Substitutions in a nanobody against a Corynebacterium helix-turn-helix protein

The target is a DNA-binding helix-turn-helix protein from Corynebacterium, possibly one domain of it: MLNIMGSRSRNDVGAFGKIVAEILNDARLNHNVSQLQLQESTGISQSQLSKQLRGIRAINLDELEAICATLSISVKEVLILAEAKLDATRKA

The starting nanobody (VHH), numbered sequentially along the chain: QVQLVESGGGSVQAGGSLRLSCAASGYTSGIVVLGWFRQAPGKEREGVAALLINLGITYYADSVKGRFTVSLDNAKNTVYLQMNSLKPEDTALYYCAAAESYSYDQLDPGDYDYWGQGTQVTVSA

This is the structural model for those sequences.
């Protein structure tokens, strides 16, 4: 009965996901977009968005795209910045 | 290559305002980060503000938060630094800088590819 344990560890937010969440929240704040406005545009509940943007709950690919579309930013640019930040962290 | 030319420096009394400009020319399409740096006599160059062009994210040194604002006019290829509530400790040579890649700390001068010549800001008590 070990399958449940493996599935839970797969859902933990790793270092990369936490960096992506930080970038998205920084972009949201700089664009003056509330979590309520994100909810209205993306259909993701404000409770879920709060956890996702704090890096506590994982953001799936479709949610990432919806958030980026709302903020008028590129998913590609978010991921490039996230990789640069992750690489620097691993070298430290 | 990218060329950066700063302007708008000068002398002002404490509490005053200045707006610095940095005109960019050359092959600017690859630039992803624009930054403002400053160096006071006897001190190391330090990051002041950065703008991530494609993400619309800005970063500020703690010492200038709420007083300085970085912005970009894409039509003029010009980045601005609006400096309000100036203090004598803001006295420095101010540099514009640009980078073609992201880094961990966008206020780290070591990660920038292109630099302007600098414009002097002097704030008297």
């Amino acid at each position: 009965m070990l399958n449940i344990m493996g599935s839970r560890s797969r859902n933990d937010v790793g270092a990369f996901g936490k960096i992506v969440a930080e970038i998205l929240n920084d972009a949201r704040l700089n664009h003056n977009v509330s979590q309520l406005q994100l909810q209205e545009s993306t259909g993701i509940s404000q409770s879920q968005l709060s956890k996702q943007l704090r890096g506590i709950r994982a953001i799936n690919l479709d949610e990432l795209e919806a958030i980026c579309a709302t903020l008028s930013i590129s998913v590609k640019e978010v991921l490039i910045l996230a990789e640069a930040k992750l690489d620097a962290t691993r070298k430290a | 290559q990218v060329q950066l030319v700063e302007s708008g420096g000068g002398s002002v009394q404490a509490g005053g305002s200045l707006r610095l400009s940095c005109a960019a020319s050359g092959y600017t399409s690859g630039i992803v980060v624009l930054g403002w740096f400053r160096q006071a006599p006897g001190k190391e160059r330090e990051g002041v503000a950065a703008l991530l062009i494609n993400l619309g994210i800005t970063y500020y040194a703690d010492s200038v938060k709420g007083r300085f604002t970085v912005s970009l006019d894409n039509a003029k290829n010009t980045v601005y630094l609006q400096m309000n509530s100036l203090k004598p400790e803001d006295t420095a040579l101010y540099y514009c800088a640009a980078a073609e890649s992201y880094s961990y700390d966008q206020l780290d001068p070591g990660d920038y590819d292109y630099w302007g010549q600098g414009t002097q800001v002097t704030v008297s008590a």

Every structure and outcome here comes from computation, with no assay behind it.

1. N54->P in CDR2 and S103->L in CDR3 together rank far worse than the starting design, which remains the parent. Proline rests against the target's E77 as asparagine does, while position 103 goes from grazing the target's L81 and K85 to grazing only L81. So small a change in contacts doesn't explain the drop, though proline's rigid backbone could strain CDR2.

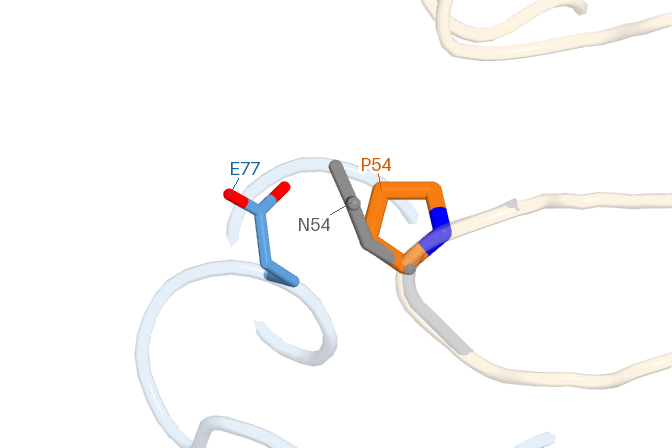
N54->P beside the target's E77, with the old side chain in gray, the new one in orange and target residues in blue. Dashes in these pictures mark polar contacts in a single prediction; only those that persist from model to model count as bonds in the text.

2. V32->K in CDR1 with T58->A in CDR2 is predicted to strengthen binding, and this variant becomes the parent. V32 has no stable contact with the target, whereas K32 forms a salt bridge to its E77. Alanine gives up threonine's side-chain hydrogen bond to the target's N30 but keeps the backbone one. The new charge pair is a plausible source of the gain, although neither substitution is tested alone.

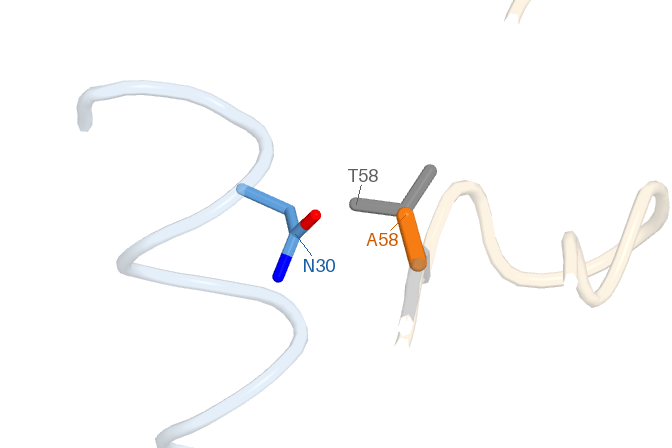
T58->A and the target's N30.

3. Combining K32->H and L55->Y is predicted to be strongly deleterious. In the parent, K32 pairs with the target's E77, and L55 in CDR2 nestles among its I73, E77, V78 and L81. The variant cannot be placed reliably on the target, so its contacts are unknown. Histidine is shorter than lysine and mostly uncharged, and tyrosine may be too large for leucine's spot.

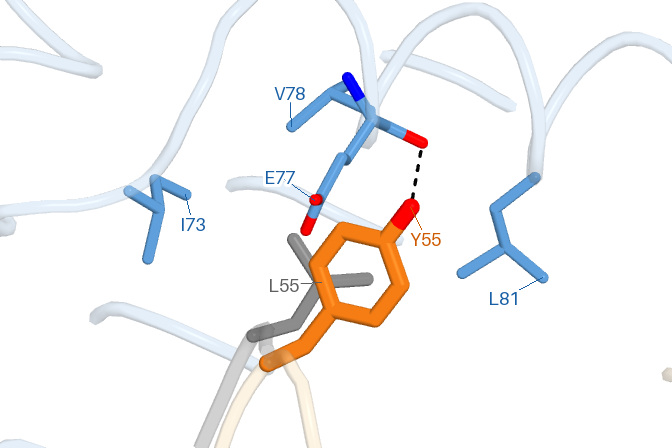
L55->Y with the target's I73, E77, V78 and L81.

4. With A58->Y and Y102->W, the design ranks far worse, and no dependable binding geometry emerges. The parent's Y102, in CDR3, hydrogen bonds to the target's E77 and lies against I80 and L81 on the same helix. Tryptophan keeps an aromatic surface but lacks the hydroxyl. Tyrosine at 58 also adds considerable bulk where the backbone meets the target's N30, so either substitution could be responsible.

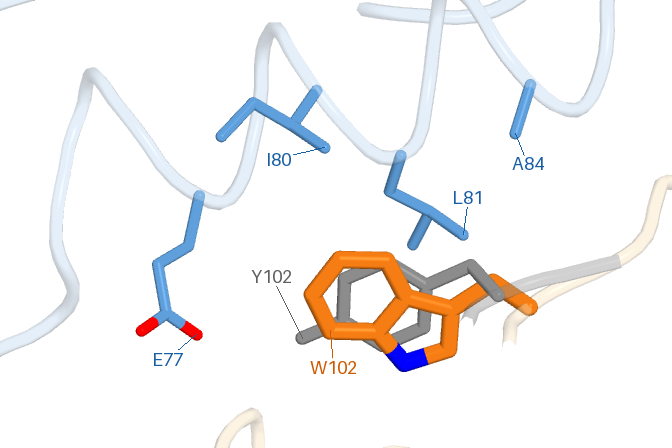
Y102->W with the target's E77, I80, L81 and A84.

5. I57->V in CDR2 plus S103->T is predicted to weaken binding greatly. Valine still sits against the target's D26 and A27, as isoleucine does. Threonine brushes the target's L81 and K85, where serine also brushes A84. Each substitution removes or adds a single carbon, and the contacts offer no real explanation for a loss this large.

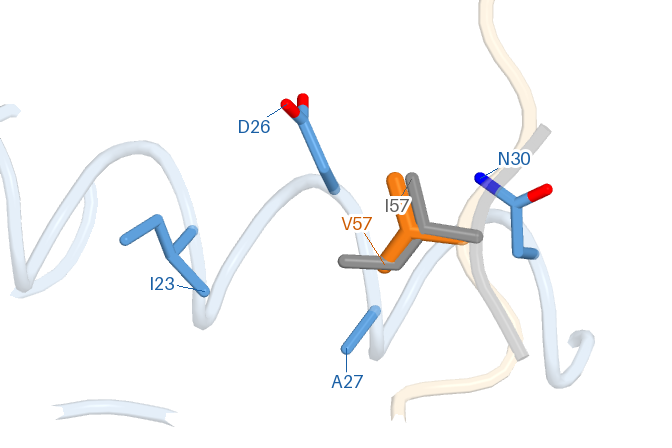
I57->V with the target's I23, D26, A27 and N30.

6. The pair L55->I and S103->E ranks far below the parent. Isoleucine keeps the target's E77 and L81 but loses I73 and V78, and E103 has no stable target contact. Elsewhere, the nanobody's I57 picks up the target's I23, and its Y59 loses a hydrogen bond to the target's D26. Isoleucine branches closer to the backbone than leucine, so it may reach less well into this largely hydrophobic patch.

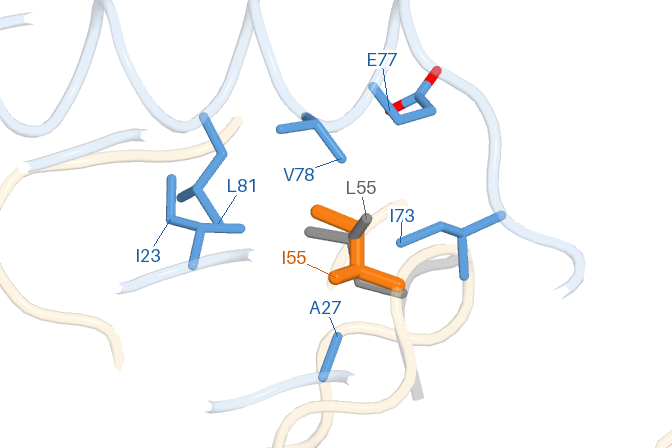
L55->I with the target's I23, A27, I73, E77, V78 and L81.

7. L55->G together with A58->P is predicted to be highly deleterious, and the position of the nanobody becomes uncertain. Glycine has no side chain to fill the space by the target's I73, V78 and L81. Proline has no backbone NH and restricts the chain, which could disturb the hydrogen bond from position 58 to the target's N30.

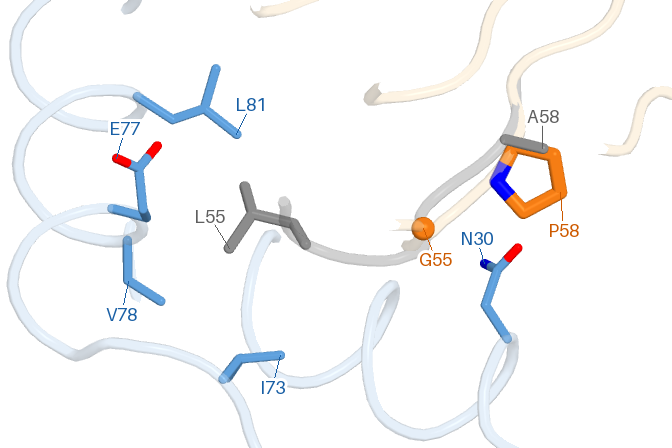
L55->G and A58->P, laid onto the parent's pose, with the target's N30, I73, E77, V78 and L81.

8. A large loss of binding is predicted for N54->D with L55->F. Aspartate stays against the target's E77, putting two negative charges side by side. Phenylalanine retains leucine's partners and adds the target's I23, but the nanobody's A58 and Y59 lose their hydrogen bonds to the target's N30 and D26. Charge repulsion, a ring that nudges CDR2 out of place, or both could account for it.

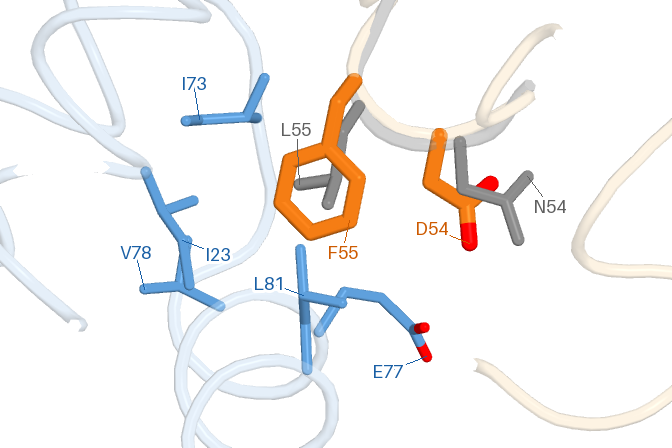
L55->F and N54->D with the target's I23, I73, E77, V78 and L81.

9. G56->T in CDR2 and Y104->E in CDR3 rank worse than the parent. Position 56 only skims the target's N30 and H31, before and after. Y104 makes a backbone hydrogen bond to the target's K85 and leans on K85, A88 and T89, while glutamate keeps only A88 and forms no salt bridge with that lysine. The cost could come from the new acid, or from replacing a flexible glycine in CDR2.

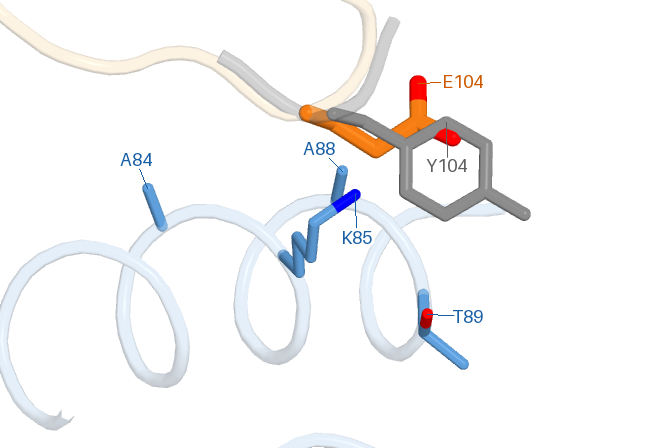
Y104->E with the target's A84, K85, A88 and T89.

10. Pairing G56->L with S103->V is predicted to weaken binding sharply. Leucine presses against the target's H31, which glycine hardly reaches, and the nanobody's L55 gains a backbone hydrogen bond to that histidine. V103 loses serine's faint contacts. The added contacts don't account for the result; perhaps glycine at 56 or serine at 103 helps its loop hold a suitable shape.

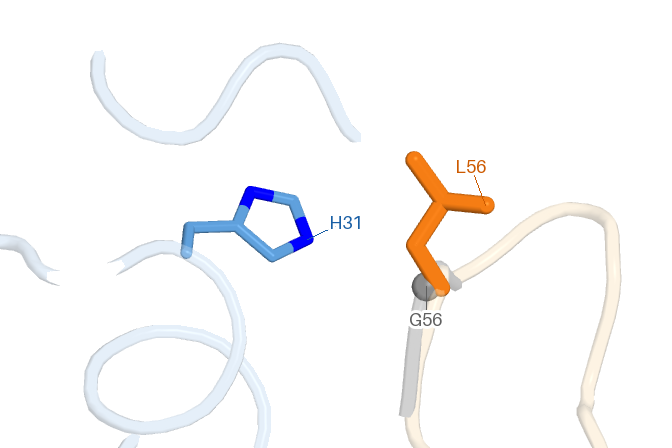
G56->L and the target's H31.

11. The variant carrying I57->L and A58->D ranks worse. Leucine keeps the target's D26 and A27 and also reaches N30, and aspartate preserves the backbone hydrogen bond to N30. With no contact lost, the cause is unclear. One possibility is that an extra acid is unwelcome near the target helix that carries D26.

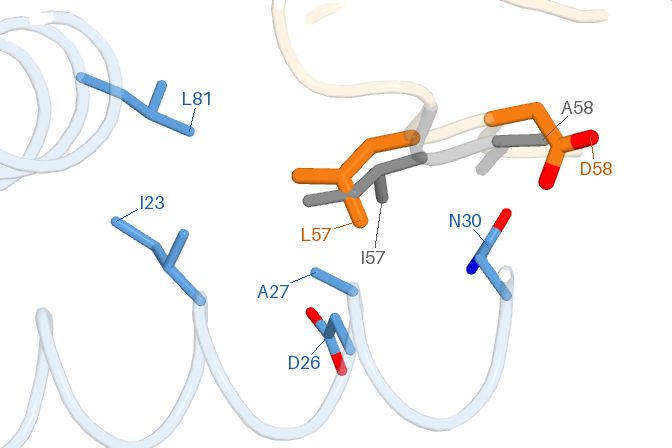
I57->L and A58->D with the target's I23, D26, A27, N30 and L81.

12. L55->D with I57->K is predicted to be severely deleterious, leaving no trustworthy model of the complex. Both substitutions put a charge in place of a hydrophobic contact. Lysine might in principle pair with the target's D26, which I57 touches, but aspartate would sit among the target's I73, V78 and L81 and next to its E77. Burying an acid there is likely to be costly.

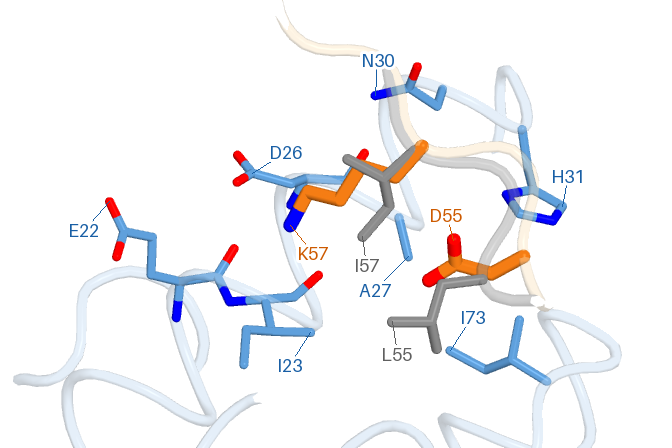
L55->D and I57->K, laid onto the parent's pose, with the target's E22, I23, D26, A27, N30, H31 and I73.

13. L55->M and S103->P give a design that ranks far worse. Methionine meets the same target residues as leucine, but P103 loses serine's light contacts and the nanobody's L52, in CDR2, comes away from the target's L81. Proline may reshape CDR3 beside Y102, or methionine may fit less snugly. Every replacement of S103 so far accompanies a large drop, hinting that this peripheral residue matters, though each comes with a second substitution.

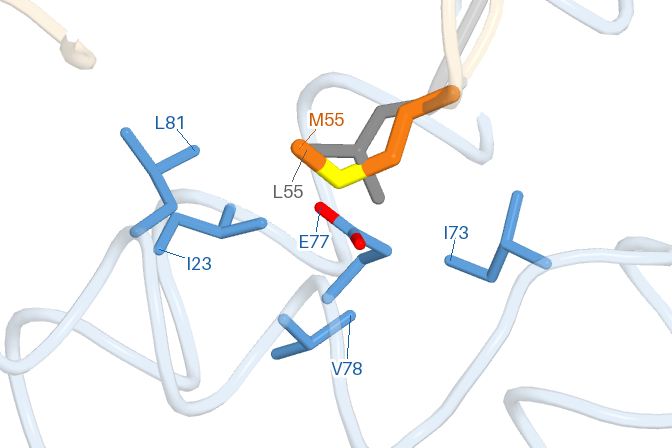
L55->M with the target's I23, I73, E77, V78 and L81.

14. N54->K with S101->R in CDR3 is predicted to be beneficial, and both carry forward into the new parent. Lysine lies against the target's E77, as asparagine does, without a modelled salt bridge. Position 101 has no stable target contact as either residue. The contacts don't explain the gain, but added positive charge may suit the acidic surroundings of E77, consistent with the poor showing of aspartate at 54 in variant 8.

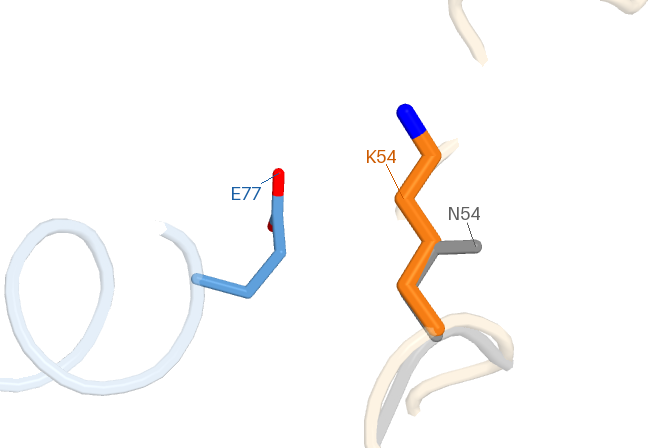
N54->K and the target's E77.

15. Introducing L55->G and Y102->D is predicted to weaken binding drastically, and no reliable placement is found. In the parent, both residues touch the target's E77 and L81. The substitutions strip away much of the hydrophobic surface facing that helix, and exchange a hydrogen bond donor to E77 for a charge that would be expected to repel it.

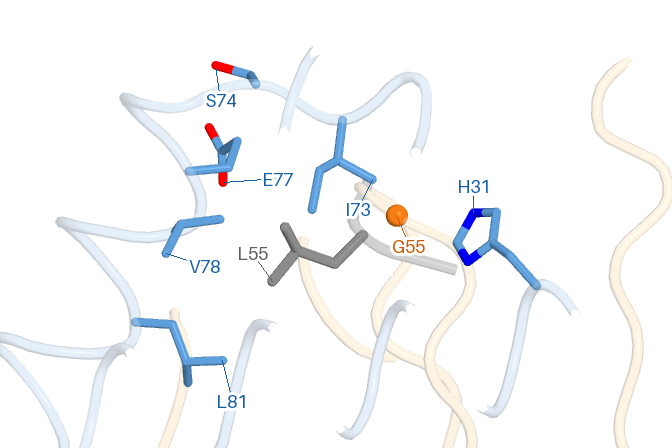
L55->G, laid onto the parent's pose, with the target's H31, I73, S74, E77, V78 and L81.

16. L55->D alongside Y102->A also ranks far worse, with the arrangement of the complex unresolved. Aspartate again brings an acid to the patch beside the target's E77. Alanine can neither hydrogen bond to E77 through its side chain nor cover the target's I80 and L81 as tyrosine does. The lysines at 32 and 54 are evidently not enough to compensate.

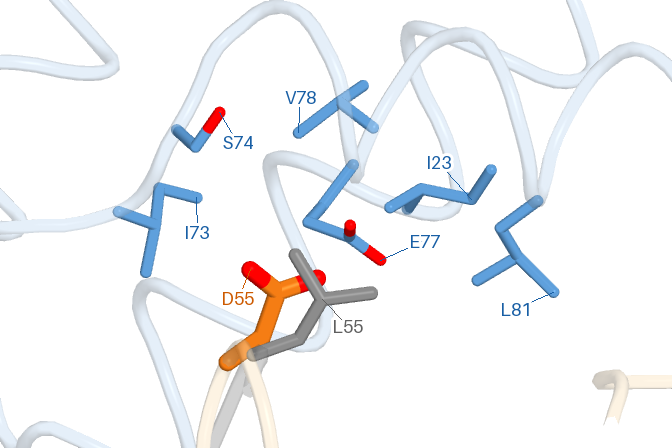
L55->D, laid onto the parent's pose, with the target's I23, I73, S74, E77, V78 and L81.

17. For I57->G and Y102->S, the predicted effect is strongly deleterious, and the nanobody's placement is again uncertain. Glycine removes the side chain that rests on the target's D26 and A27. Serine keeps a hydroxyl but is probably too short to reach the target's E77, and has no ring for I80 and L81. L55 is intact here, so it appears insufficient to anchor the interface by itself.

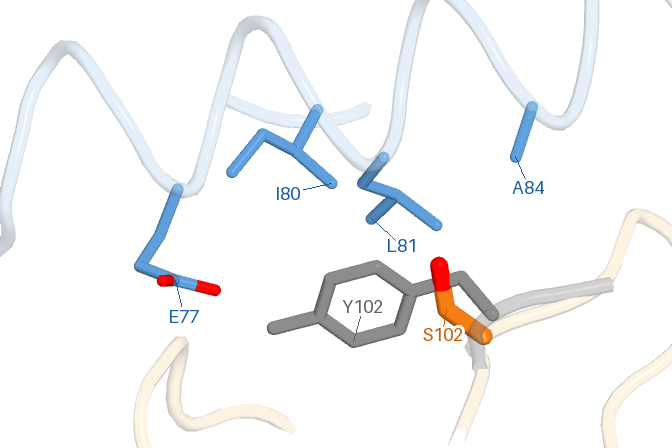
Y102->S, laid onto the parent's pose, with the target's E77, I80, L81 and A84.

18. K32->V with K54->A is predicted to weaken binding. Restoring valine at 32 removes the salt bridge to the target's E77, while alanine at 54 still touches that glutamate. The variant has two fewer positive charges beside the acid, which supports an electrostatic reading of variants 2 and 14 without showing which lysine matters more.

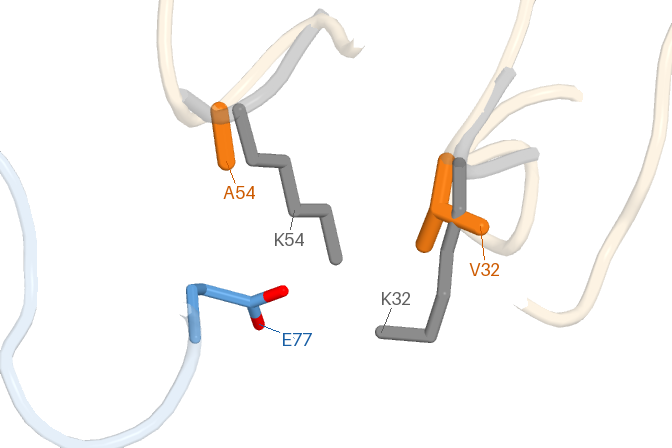
K54->A and K32->V with the target's E77.

19. Y104->G and D111->N, both in CDR3, rank better than the parent and are kept. Glycine gives up the backbone hydrogen bond to the target's K85 and the packing against K85, A88 and T89, and only grazes A84, K85 and A88. Position 111 has no stable target contact before or after. The contacts don't explain the gain; a more flexible loop or one less negative charge might. Y104 appears dispensable here, so losing its contacts need not be what hurts variant 9.

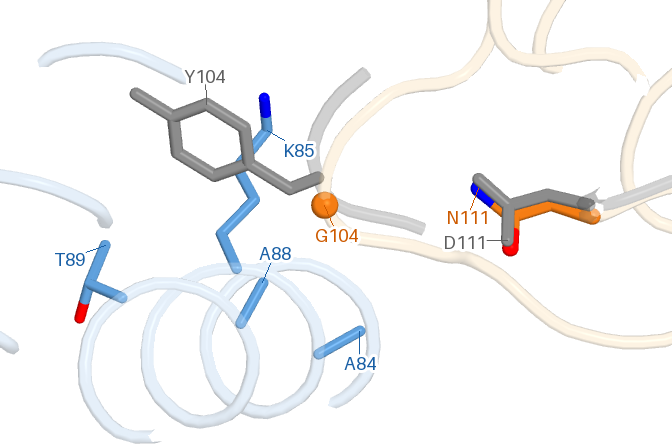
Y104->G and D111->N with the target's A84, K85, A88 and T89.

Variant 19 is the best design overall. It carries V32->K, N54->K, T58->A, S101->R, Y104->G and D111->N, ranks far better than the start, and has a confidently predicted interface.

Its sequence is: QVQLVESGGGSVQAGGSLRLSCAASGYTSGIKVLGWFRQAPGKEREGVAALLIKLGIAYYADSVKGRFTVSLDNAKNTVYLQMNSLKPEDTALYYCAAAERYSGDQLDPGNYDYWGQGTQVTVSA

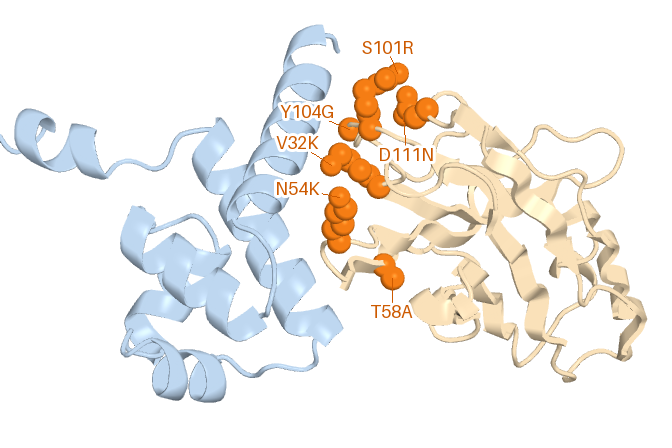
The final complex, with the target in pale blue, the nanobody in pale orange and side chains that differ from the start as orange spheres.

For this target, the predictions favor a binder that covers the hydrophobic surface around the target's L81 while complementing its E77. On the nanobody, that means leucine at 55 against the target's I73, E77, V78 and L81, leucine at 52 on L81, and tyrosine at 102, with its ring on I80 and L81 and its hydroxyl toward E77. Lysines at 32 and 54 flank that glutamate, K32 forming the salt bridge. On the target's other contacted helix, the favored arrangement is the nanobody's I57 against D26 and A27, with A58 making a backbone hydrogen bond to N30. A large side chain at 104 seems unnecessary.

The predictions disfavor added acids, especially near the target's E77, and every variant that replaces the nanobody's L55, G56, I57, Y102 or S103 ranks worse, even when the swap is conservative or adds contacts. All three improvements make the nanobody's net charge more positive. Since the substitutions always come in pairs, these preferences are inferences from the pattern as a whole.